Nanobody variants against a cyanobacterial serine/threonine kinase

Target, a serine/threonine kinase from Cyanobacteriota (possibly a single domain): MSEVVLLSDVGADYTKLRALLVASQWKEADEETGRIMLDIADREKEGYLDSDAIKKFPCTDLRTLDELWVGYSKGQFGFSVQRRIYEEVGKDFTKMCDRIGWRQAGNWLNYSSLIFDTNAPLGHLPGGGWIGSFSGLGGIGVMSSWWYSYLASRLEKCNI

Starting nanobody, numbered sequentially along the chain: QVQLVETGGGLVQPGGSLRLSCTASGFTVSESLMNWVRQAPGKGLEWLSGIEPRGGGTYYADSVKGRFTISRDNAKNTLYLQMNSLQPDDTAVYFCAKVVFRRDDSGGYYGPKFYWGQGTQVTVSS

Co-folded model of the target and the binder:
């Protein structure tokens, strides 16, 4: 397998994330993904990406993140995998979450309840809990649907 | 020391309106991700609405979209929920909430931390 090329518009360092993905340390890779995105967006203090941060997120970096996840998960995980499922279900966040396993039997999962290995549903990771709190936050997972619409739009504009 | 105090609840007839207020201290409402959440008798928490810092977007659950409006008054450090066309199913304790996302120094993800007020009771009944 060719290694994923680590490109950045802003000089972000992806070497730790790549090492974690190579080692199949999925939870740590998900957390590192969040750290990198918050750093790029200058939102470390806030601890989440607001709609403005998502709308302006550099396309090169978003692509590098996606290619790392897709490549080292052999197509199982990645933002692009999630967006394909989102489109397939008619851009319905709740139906997407049912498909990718963020919601089970009508219940939103907490971040700690996500499956951090390759037996998880297609598109299960990255978990996205740091991007607008949509991974089952004590029954308020619906709050995350509006932040995902911004991420989906940005991915589309970035042709990801 | 974050504090949130909800007021404005009460008894209202179906079709009526109420405006809830949430006065904050120990932090700046306009710089925070603020939300309204409710808990009906014997039910879990239901997220209703959110407002982003610094004039970002406002968002609503489908169950309240078109009937409820979230807003804030930066000078008074106060969050509001205007509730119109109230129905018996809207009977609940209503909470305002500040959400903070945290990681420890070792990179561990704690998940979001919620700061809640005491809540204010809204009862919609004939």
């Amino acid at each position: 397998m060719s290694e994923v090329v680590l490109l950045s518009d802003v000089g972000a360092d992806y070497t730790k994330l790549r090492a974690l993905l190579v080692a199949s340390q999925w939870k740590e890779a998900d957390e590192e993904t969040g750290r990198i995105m918050l750093d790029i967006a200058d939102r470390e203090k806030e601890g989440y990406l607001d709609s403005d941060a998502i709308k302006k997120f550099p396309c090169t970096d978003l692509r590098t993140l996606d290619e790392l996840w897709v490549g080292y998960s052999k197509g199982q995980f990645g933002f692009s995998v999630q967006r394909r499922i989102y489109e397939e279900v008619g851009k319905d966040f709740t139906k997407m979450c049912d498909r990718i396993g963020w919601r089970q039997a009508g219940n939103w999962l907490n971040y700690s309840s996500l499956i951090f290995d390759t037996n998880a549903p297609l598109g299960h990771l990255p978990g996205g809990g740091w991007i607008g709190s949509f991974s089952g936050l004590g029954g308020i997972g619906v709050m995350s649907s509006w932040w995902y619409s911004y991420l989906a739009s940005r991915l589309e504009k970035c042709n990801i | 020391q974050v504090q949130l105090v909800e007021t404005g609840g009460g008894l209202v007839q179906p079709g009526g309106s109420l405006r809830l207020s949430c006065t904050a201290s120990g932090f700046t409402v306009s710089e925070s991700l603020m939300n309204w959440v409710r808990q009906a008798p014997g039910k879990g928490l239901e997220w209703l609405s959110g407002i982003e810092p610094r004039g970002g977007g406002t968002y609503y659950a489908d169950s309240v979209k078109g009937r409820f409006t979230i807003s804030r008054d930066n000078a008074k450090n106060t969050l509001y929920l205007q509730m119109n066309s109230l129905q018996p199913d809207d009977t609940a304790v209503y909470f305002c909430a500040k959400v903070v996302f945290r990681r420890d120094d070792s990179g561990g993800y704690y998940g979001p931390k919620f700061y809640w007020g005491q809540g204010t009771q809204v009862t919609v009944s004939s």

All structures and binding outcomes here were computed, not measured.

Step 1. Predicted affinity for the binder substitutions Arg103→Tyr/Tyr109→Ala: a decline from the starting design, which remained the working design. In CDR3, Tyr109 had rested against target Tyr111 and Gly129 and hydrogen-bonded to the Gly129 backbone, while Arg103 had no consistent partner. Alanine lacks both the ring and the hydroxyl, a plausible cost, but the variant could not be placed reliably enough to read its contacts.

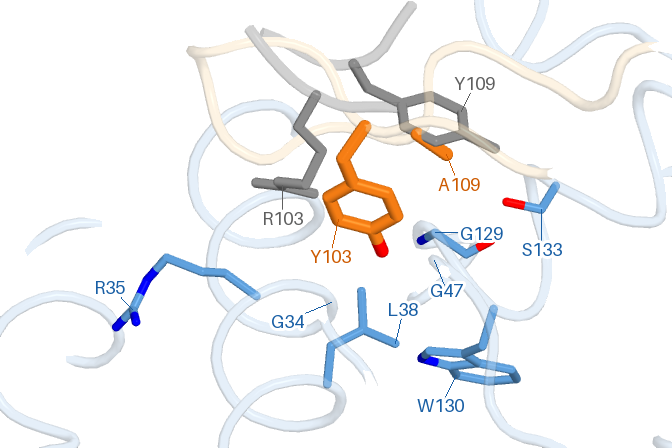
Arg103→Tyr/Tyr109→Ala, with old side chains in gray, new ones in orange, and target residues including Leu38, Gly129 and Trp130 in blue. In every panel, a dashed line is a polar contact in that particular model; the text goes by what most predictions agree on, which may be fewer bonds.

Step 2. The Gly55→Asn/Tyr59→Asn variant was predicted to bind far more tightly than the working design. In CDR2, Asn55 lay against target Asp52 and hydrogen-bonded to it, where glycine had made no lasting contact. Asn59 kept the tyrosine's contact with target Trp146 but gave up its packing and hydrogen bond with Tyr150. An amide donor suits a carboxylate, which may explain the gain, though neither substitution was tested alone. Both were carried forward.

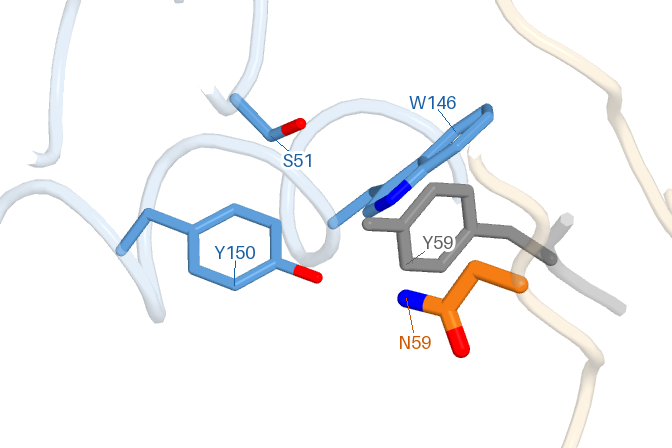
Tyr59→Asn beside target Ser51, Trp146 and Tyr150.

Step 3. In the model, Gly50→Lys/Arg103→Phe appeared to compromise binding severely. Lys50 in CDR2 leaned on target Trp146, which glycine had only grazed. Arg103 had by now settled against target Leu38, and phenylalanine kept that contact and added Trp130. However, binder Glu52 lost its packing with target Trp146 and its hydrogen bond to Trp147, suggesting that the long lysine may have crowded its neighbour. The pair was dropped.

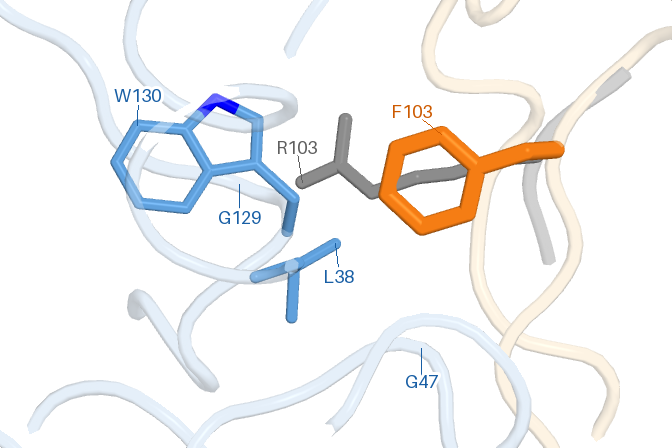
Arg103→Phe with target Leu38, Gly47, Gly129 and Trp130.

Step 4. Under Gly57→Asn/Ser106→Tyr, interaction with the target was expected to be favoured relative to the working design. Gly57 in CDR2 had only brushed target Trp146, whereas Asn57 hydrogen-bonded to target Ser51 and Asp52. In CDR3, position 106 went from a marginal contact with target Arg35 to no regular contact, and binder Tyr109 gained a backbone hydrogen bond to target Glu31. The new polar contacts probably helped, but each substitution's share was unresolved. Both joined the working design.

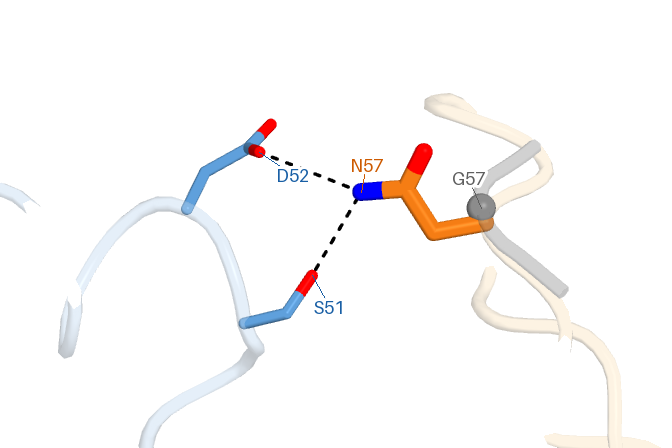
Gly57→Asn next to target Ser51 and Asp52.

Step 5. The computed binding outcome for Arg54→Lys/Pro112→Leu, compared with the working design, was a loss. Arg54 in CDR2 had formed a salt bridge with target Glu46. Lysine kept the charge but not the bridge, perhaps because it is shorter and lacks the broad guanidinium group. Leu112 in CDR3 met target Ser133 as proline had, while framework Trp47 lost target Ile140. Neither substitution was kept.

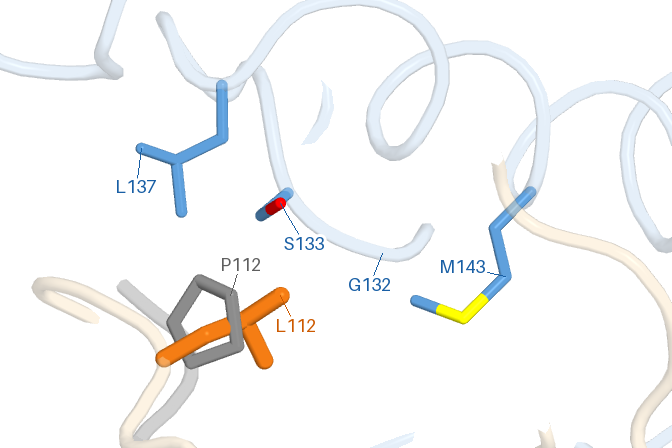
Pro112→Leu among target Gly132, Ser133, Leu137 and Met143.

Step 6. Predicted affinity for Phe101→Pro/Arg103→Lys: a steep decline from the working design. Phe101 in CDR3 had covered target Gly47, Tyr48 and Trp147, but proline reached only Glu46 and Gly47. Lys103 lost the arginine's contact with target Leu38 and its hydrogen bond to the Gly129 backbone. The binder also shifted, and its framework Leu45 parted from target Gly139 and Ile140. Removing two CDR3 anchors together probably unseated it, and the variant was discarded.

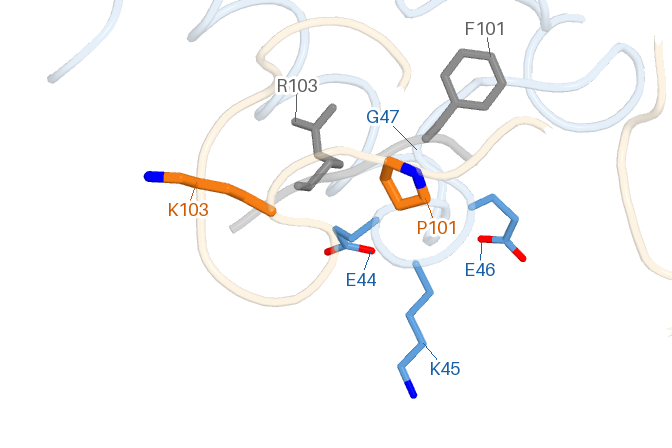
Phe101→Pro/Arg103→Lys near target Glu44, Lys45, Glu46 and Gly47, with the old binder overlaid on the new pose.

Step 7. The Asn59→Tyr/Phe101→Pro variant was predicted to bind much less tightly than the working design. Restored Tyr59 touched target Tyr150 as well as Trp146. Pro101 held target Gly47 and Tyr48 but lost Trp147, and binder Asn57 no longer hydrogen-bonded to target Asp52. Proline, which removes the aromatic ring and constrains the backbone, was common to this step and the previous one, making it a suspect without isolating it. The working design stood.

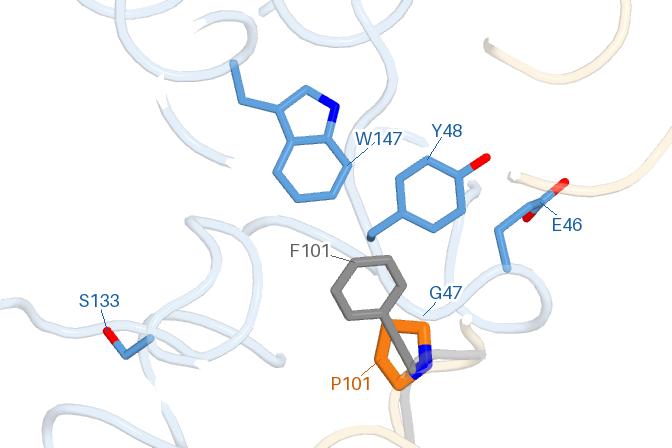
Phe101→Pro with target residues including Gly47, Tyr48 and Trp147.

Step 8. By the calculation, Gly107→His/Pro112→Ser appeared to compromise binding. His107 in CDR3 only skimmed target Glu31, as glycine had. Ser112 exchanged the proline's packing against target Ser133 for faint contacts with Ser133 and Ser135, and binder Arg103 let go of target Leu38 and Gly129. Glycine and proline both influence loop shape, so a changed CDR3 conformation was a possible cause. The pair was set aside.

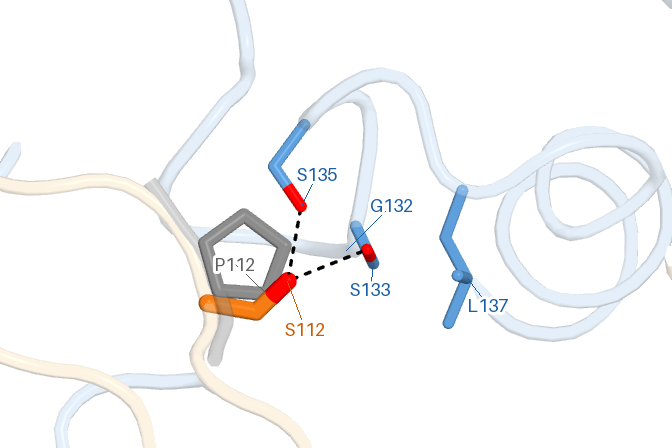
Pro112→Ser alongside target Gly132, Ser133, Ser135 and Leu137.

Step 9. With Leu33→Met/Asn55→Pro, the modelled interaction was strongly disfavoured. Leu33 in CDR1 had sat against target Trp146 and Trp147, whereas methionine lay on Tyr48 and Met143. Pro55, having no hydrogen-bond donor, lost the bond to target Asp52. In the binder's framework, Leu45 separated from target Gly139 and Ile140, and Trp47 from target Trp146. Either substitution could have contributed, and neither was retained.

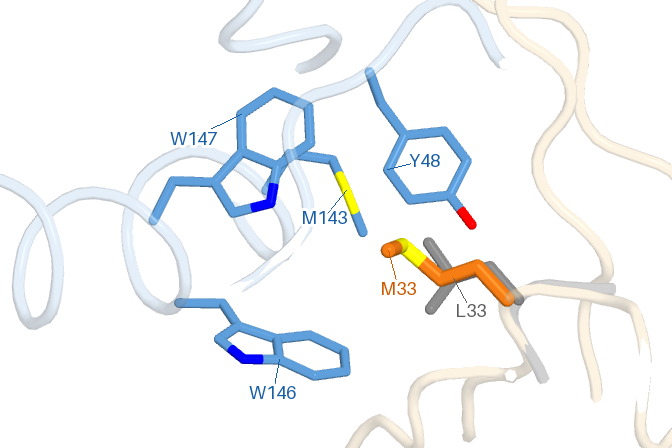
Leu33→Met amid target Tyr48, Met143, Trp146 and Trp147.

Step 10. Against the working design, the predicted outcome for Glu52→Gln/Pro112→Thr was a large loss. Gln52 in CDR2 preserved the hydrogen bonds to target Ser51 and the packing with Trp146, but not the hydrogen bond to Trp147 or the packing with Asp50 and Ser51. A carboxylate may be the better acceptor for that indole NH. Thr112 also lost the proline's contact with target Ser133, so the cause could not be assigned to one site. Both were rejected.

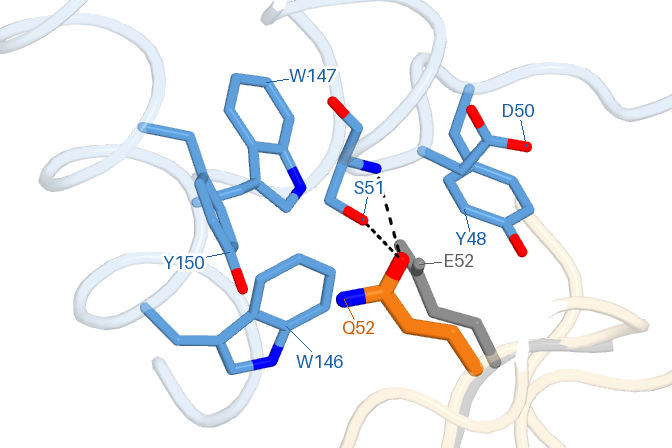
Glu52→Gln with target residues including Asp50, Ser51, Trp146 and Trp147.

Step 11. Computed affinity for Leu33→Ile: a decline from the working design. Isoleucine retained target Trp146 and Trp147 and added Tyr48, so its own contacts did not explain the result. Branching closer to the backbone may have nudged the fit elsewhere: despite some gains, binder Leu45, Phe101 and Arg103 lost contacts with target Ile140, Gly47 and Gly129, respectively. Leucine stayed.

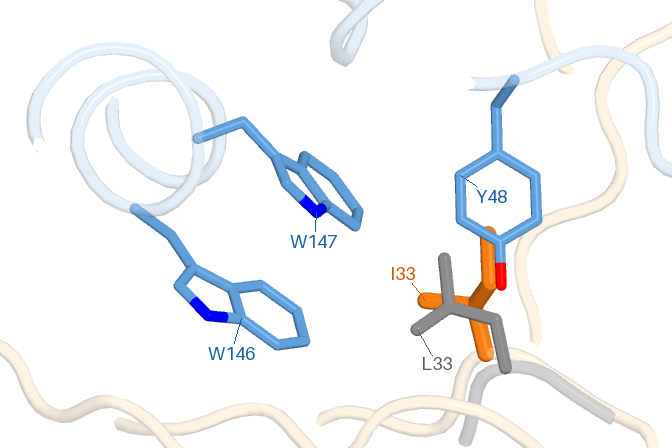
Leu33→Ile beside target Tyr48, Trp146 and Trp147.

Step 12. The Pro53→Ala variant was predicted to bind more tightly than the working design. Both residues made only glancing contact with target Tyr48, and the one new feature, binder Glu52 approaching the like-charged target Asp50, would not ordinarily help. The contacts therefore did not account for the gain, although releasing the proline's constraint might have let CDR2 settle better. Ala53 was carried forward.

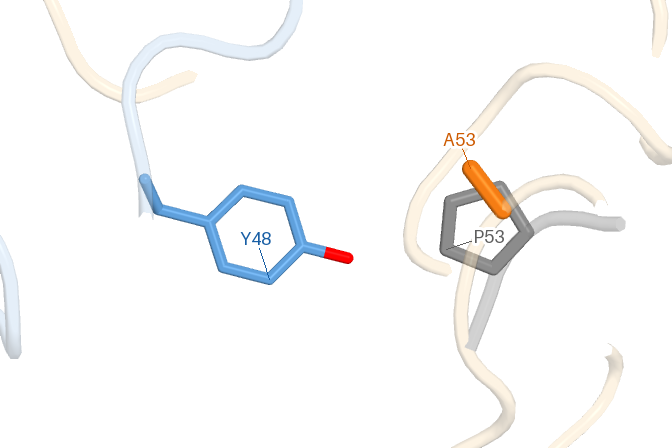
Pro53→Ala next to target Tyr48.

Step 13. In the prediction, Asn55→Asp/Tyr109→Thr appeared to weaken binding greatly. Asp55 replaced a hydrogen bond to target Asp52 with a nearby negative charge, presumably repulsive, and binder Asn57 lost its bond to target Ser51. The small Thr109 scarcely reached target Tyr111 and Gly128, giving up the tyrosine's packing and its hydrogen bonds to Glu31 and Gly129. A new salt bridge from binder Arg54 to target Asp50 apparently could not compensate, and the pair was dropped.

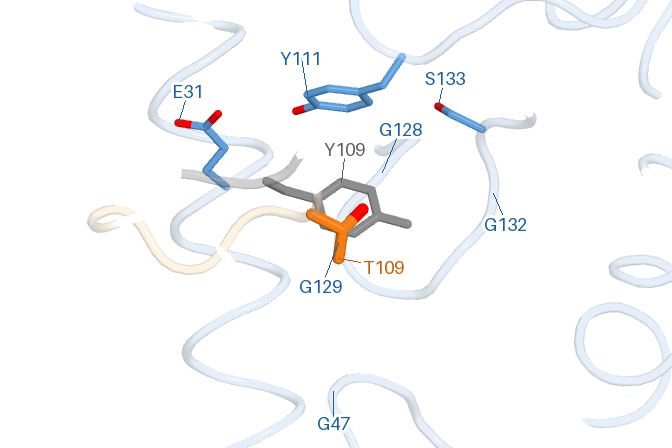
Tyr109→Thr with target residues including Glu31, Tyr111, Gly128 and Gly129.

Step 14. Under Asn35→Tyr/Tyr109→Leu, binding was expected to be heavily disfavoured. Tyr35 in CDR1 gained packing against target Met143 and Trp146. Leu109, however, only grazed target Gly129 and Trp130 and made none of the tyrosine's hydrogen bonds, while binder Arg103 lost target Gly47. Together with the alanine and threonine variants, this suggested that position 109 needs more than a small or aliphatic side chain, though it was never changed alone. The working design was unchanged.

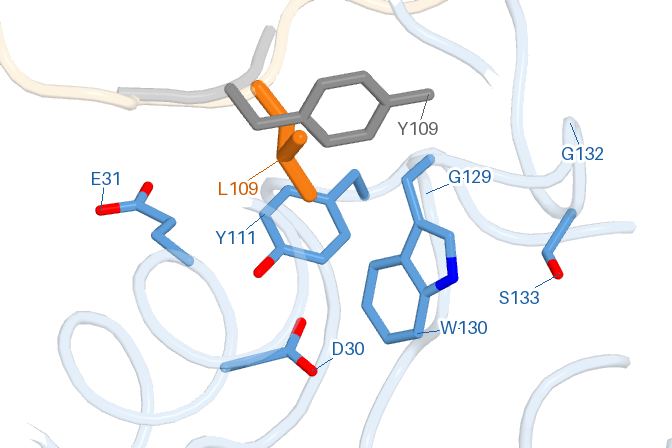
Tyr109→Leu near target residues including Glu31, Tyr111, Gly129 and Trp130.

Step 15. The modelled outcome for Arg103→Lys, relative to the working design, was a large loss. Arginine had lain against target Leu38 and Gly47 and hydrogen-bonded to the backbones of Gly47 and Gly129. Lysine made only slight contact with target Glu44, and binder Tyr109 lost its bond to target Glu31 and its packing with Gly129. Charge alone was evidently insufficient, probably because a guanidinium group can bridge separate backbone carbonyls more readily than a single amine. Arginine was retained.

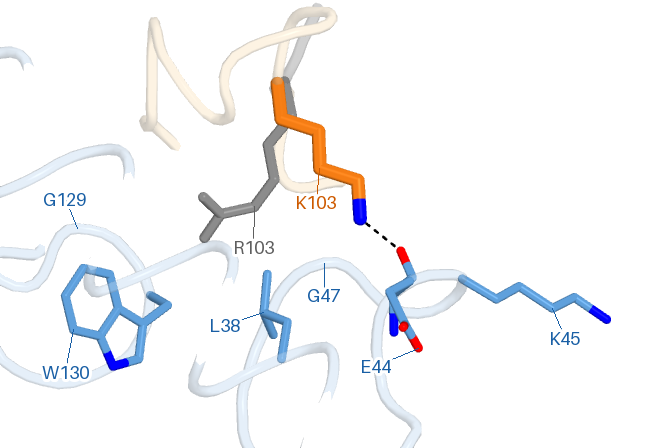
Arg103→Lys among target residues including Leu38, Glu44, Gly47 and Gly129.

The best design overall came from step 12 and carried Pro53→Ala/Gly55→Asn/Gly57→Asn/Tyr59→Asn/Ser106→Tyr. It was predicted to bind far better than the start, with a confidently modelled interface.

Final sequence: QVQLVETGGGLVQPGGSLRLSCTASGFTVSESLMNWVRQAPGKGLEWLSGIEARNGNTNYADSVKGRFTISRDNAKNTLYLQMNSLQPDDTAVYFCAKVVFRRDDYGGYYGPKFYWGQGTQVTVSS

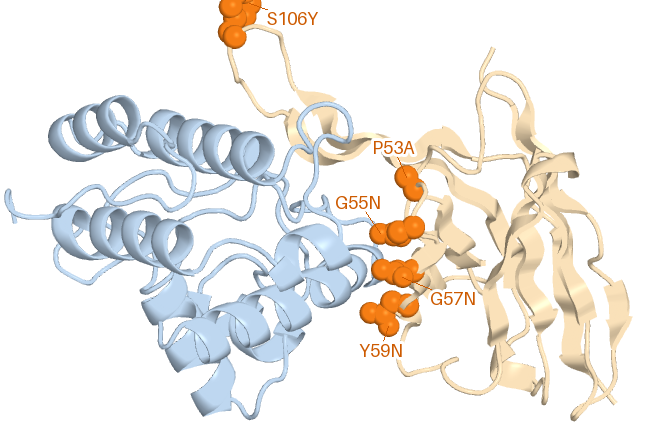
The whole final complex, with the target in pale blue, the binder in pale orange and side chains that differ from the start as orange spheres.

The predictions favoured a polar CDR2 facing target Ser51 and Asp52, with neutral amides at binder positions 55 and 57. They also favoured binder Glu52 bonding to target Ser51 and Trp147, Arg54 reaching target Glu46, and alanine over proline at 53. Binder Asn59 and Tyr106 arrived in improved pairs, but their individual value remained unknown.

In CDR3, the favoured set was an aromatic Phe101 on target Tyr48, Arg103 spanning the target's Gly47 and Gly129 backbones, Tyr109 against target Tyr111 and Gly129, and proline at 112. In CDR1, leucine at 33 suited target Tyr48 and Trp147. Binder Val37, Leu45, Trp47, Phe114 and Trp116, which were never varied, covered the hydrophobic target surface formed by Phe134, Leu137, Ile140, Met143 and Trp146.

Single substitutions argued against lysine at binder position 103 and isoleucine at 33. Less directly, paired substitutions argued against aspartate or proline at 55, proline at 101, lysine at 50, and replacing binder Glu52, Arg54, Tyr109 or Pro112. Extra packing generally did not improve predicted binding when established hydrogen bonds were lost along with it.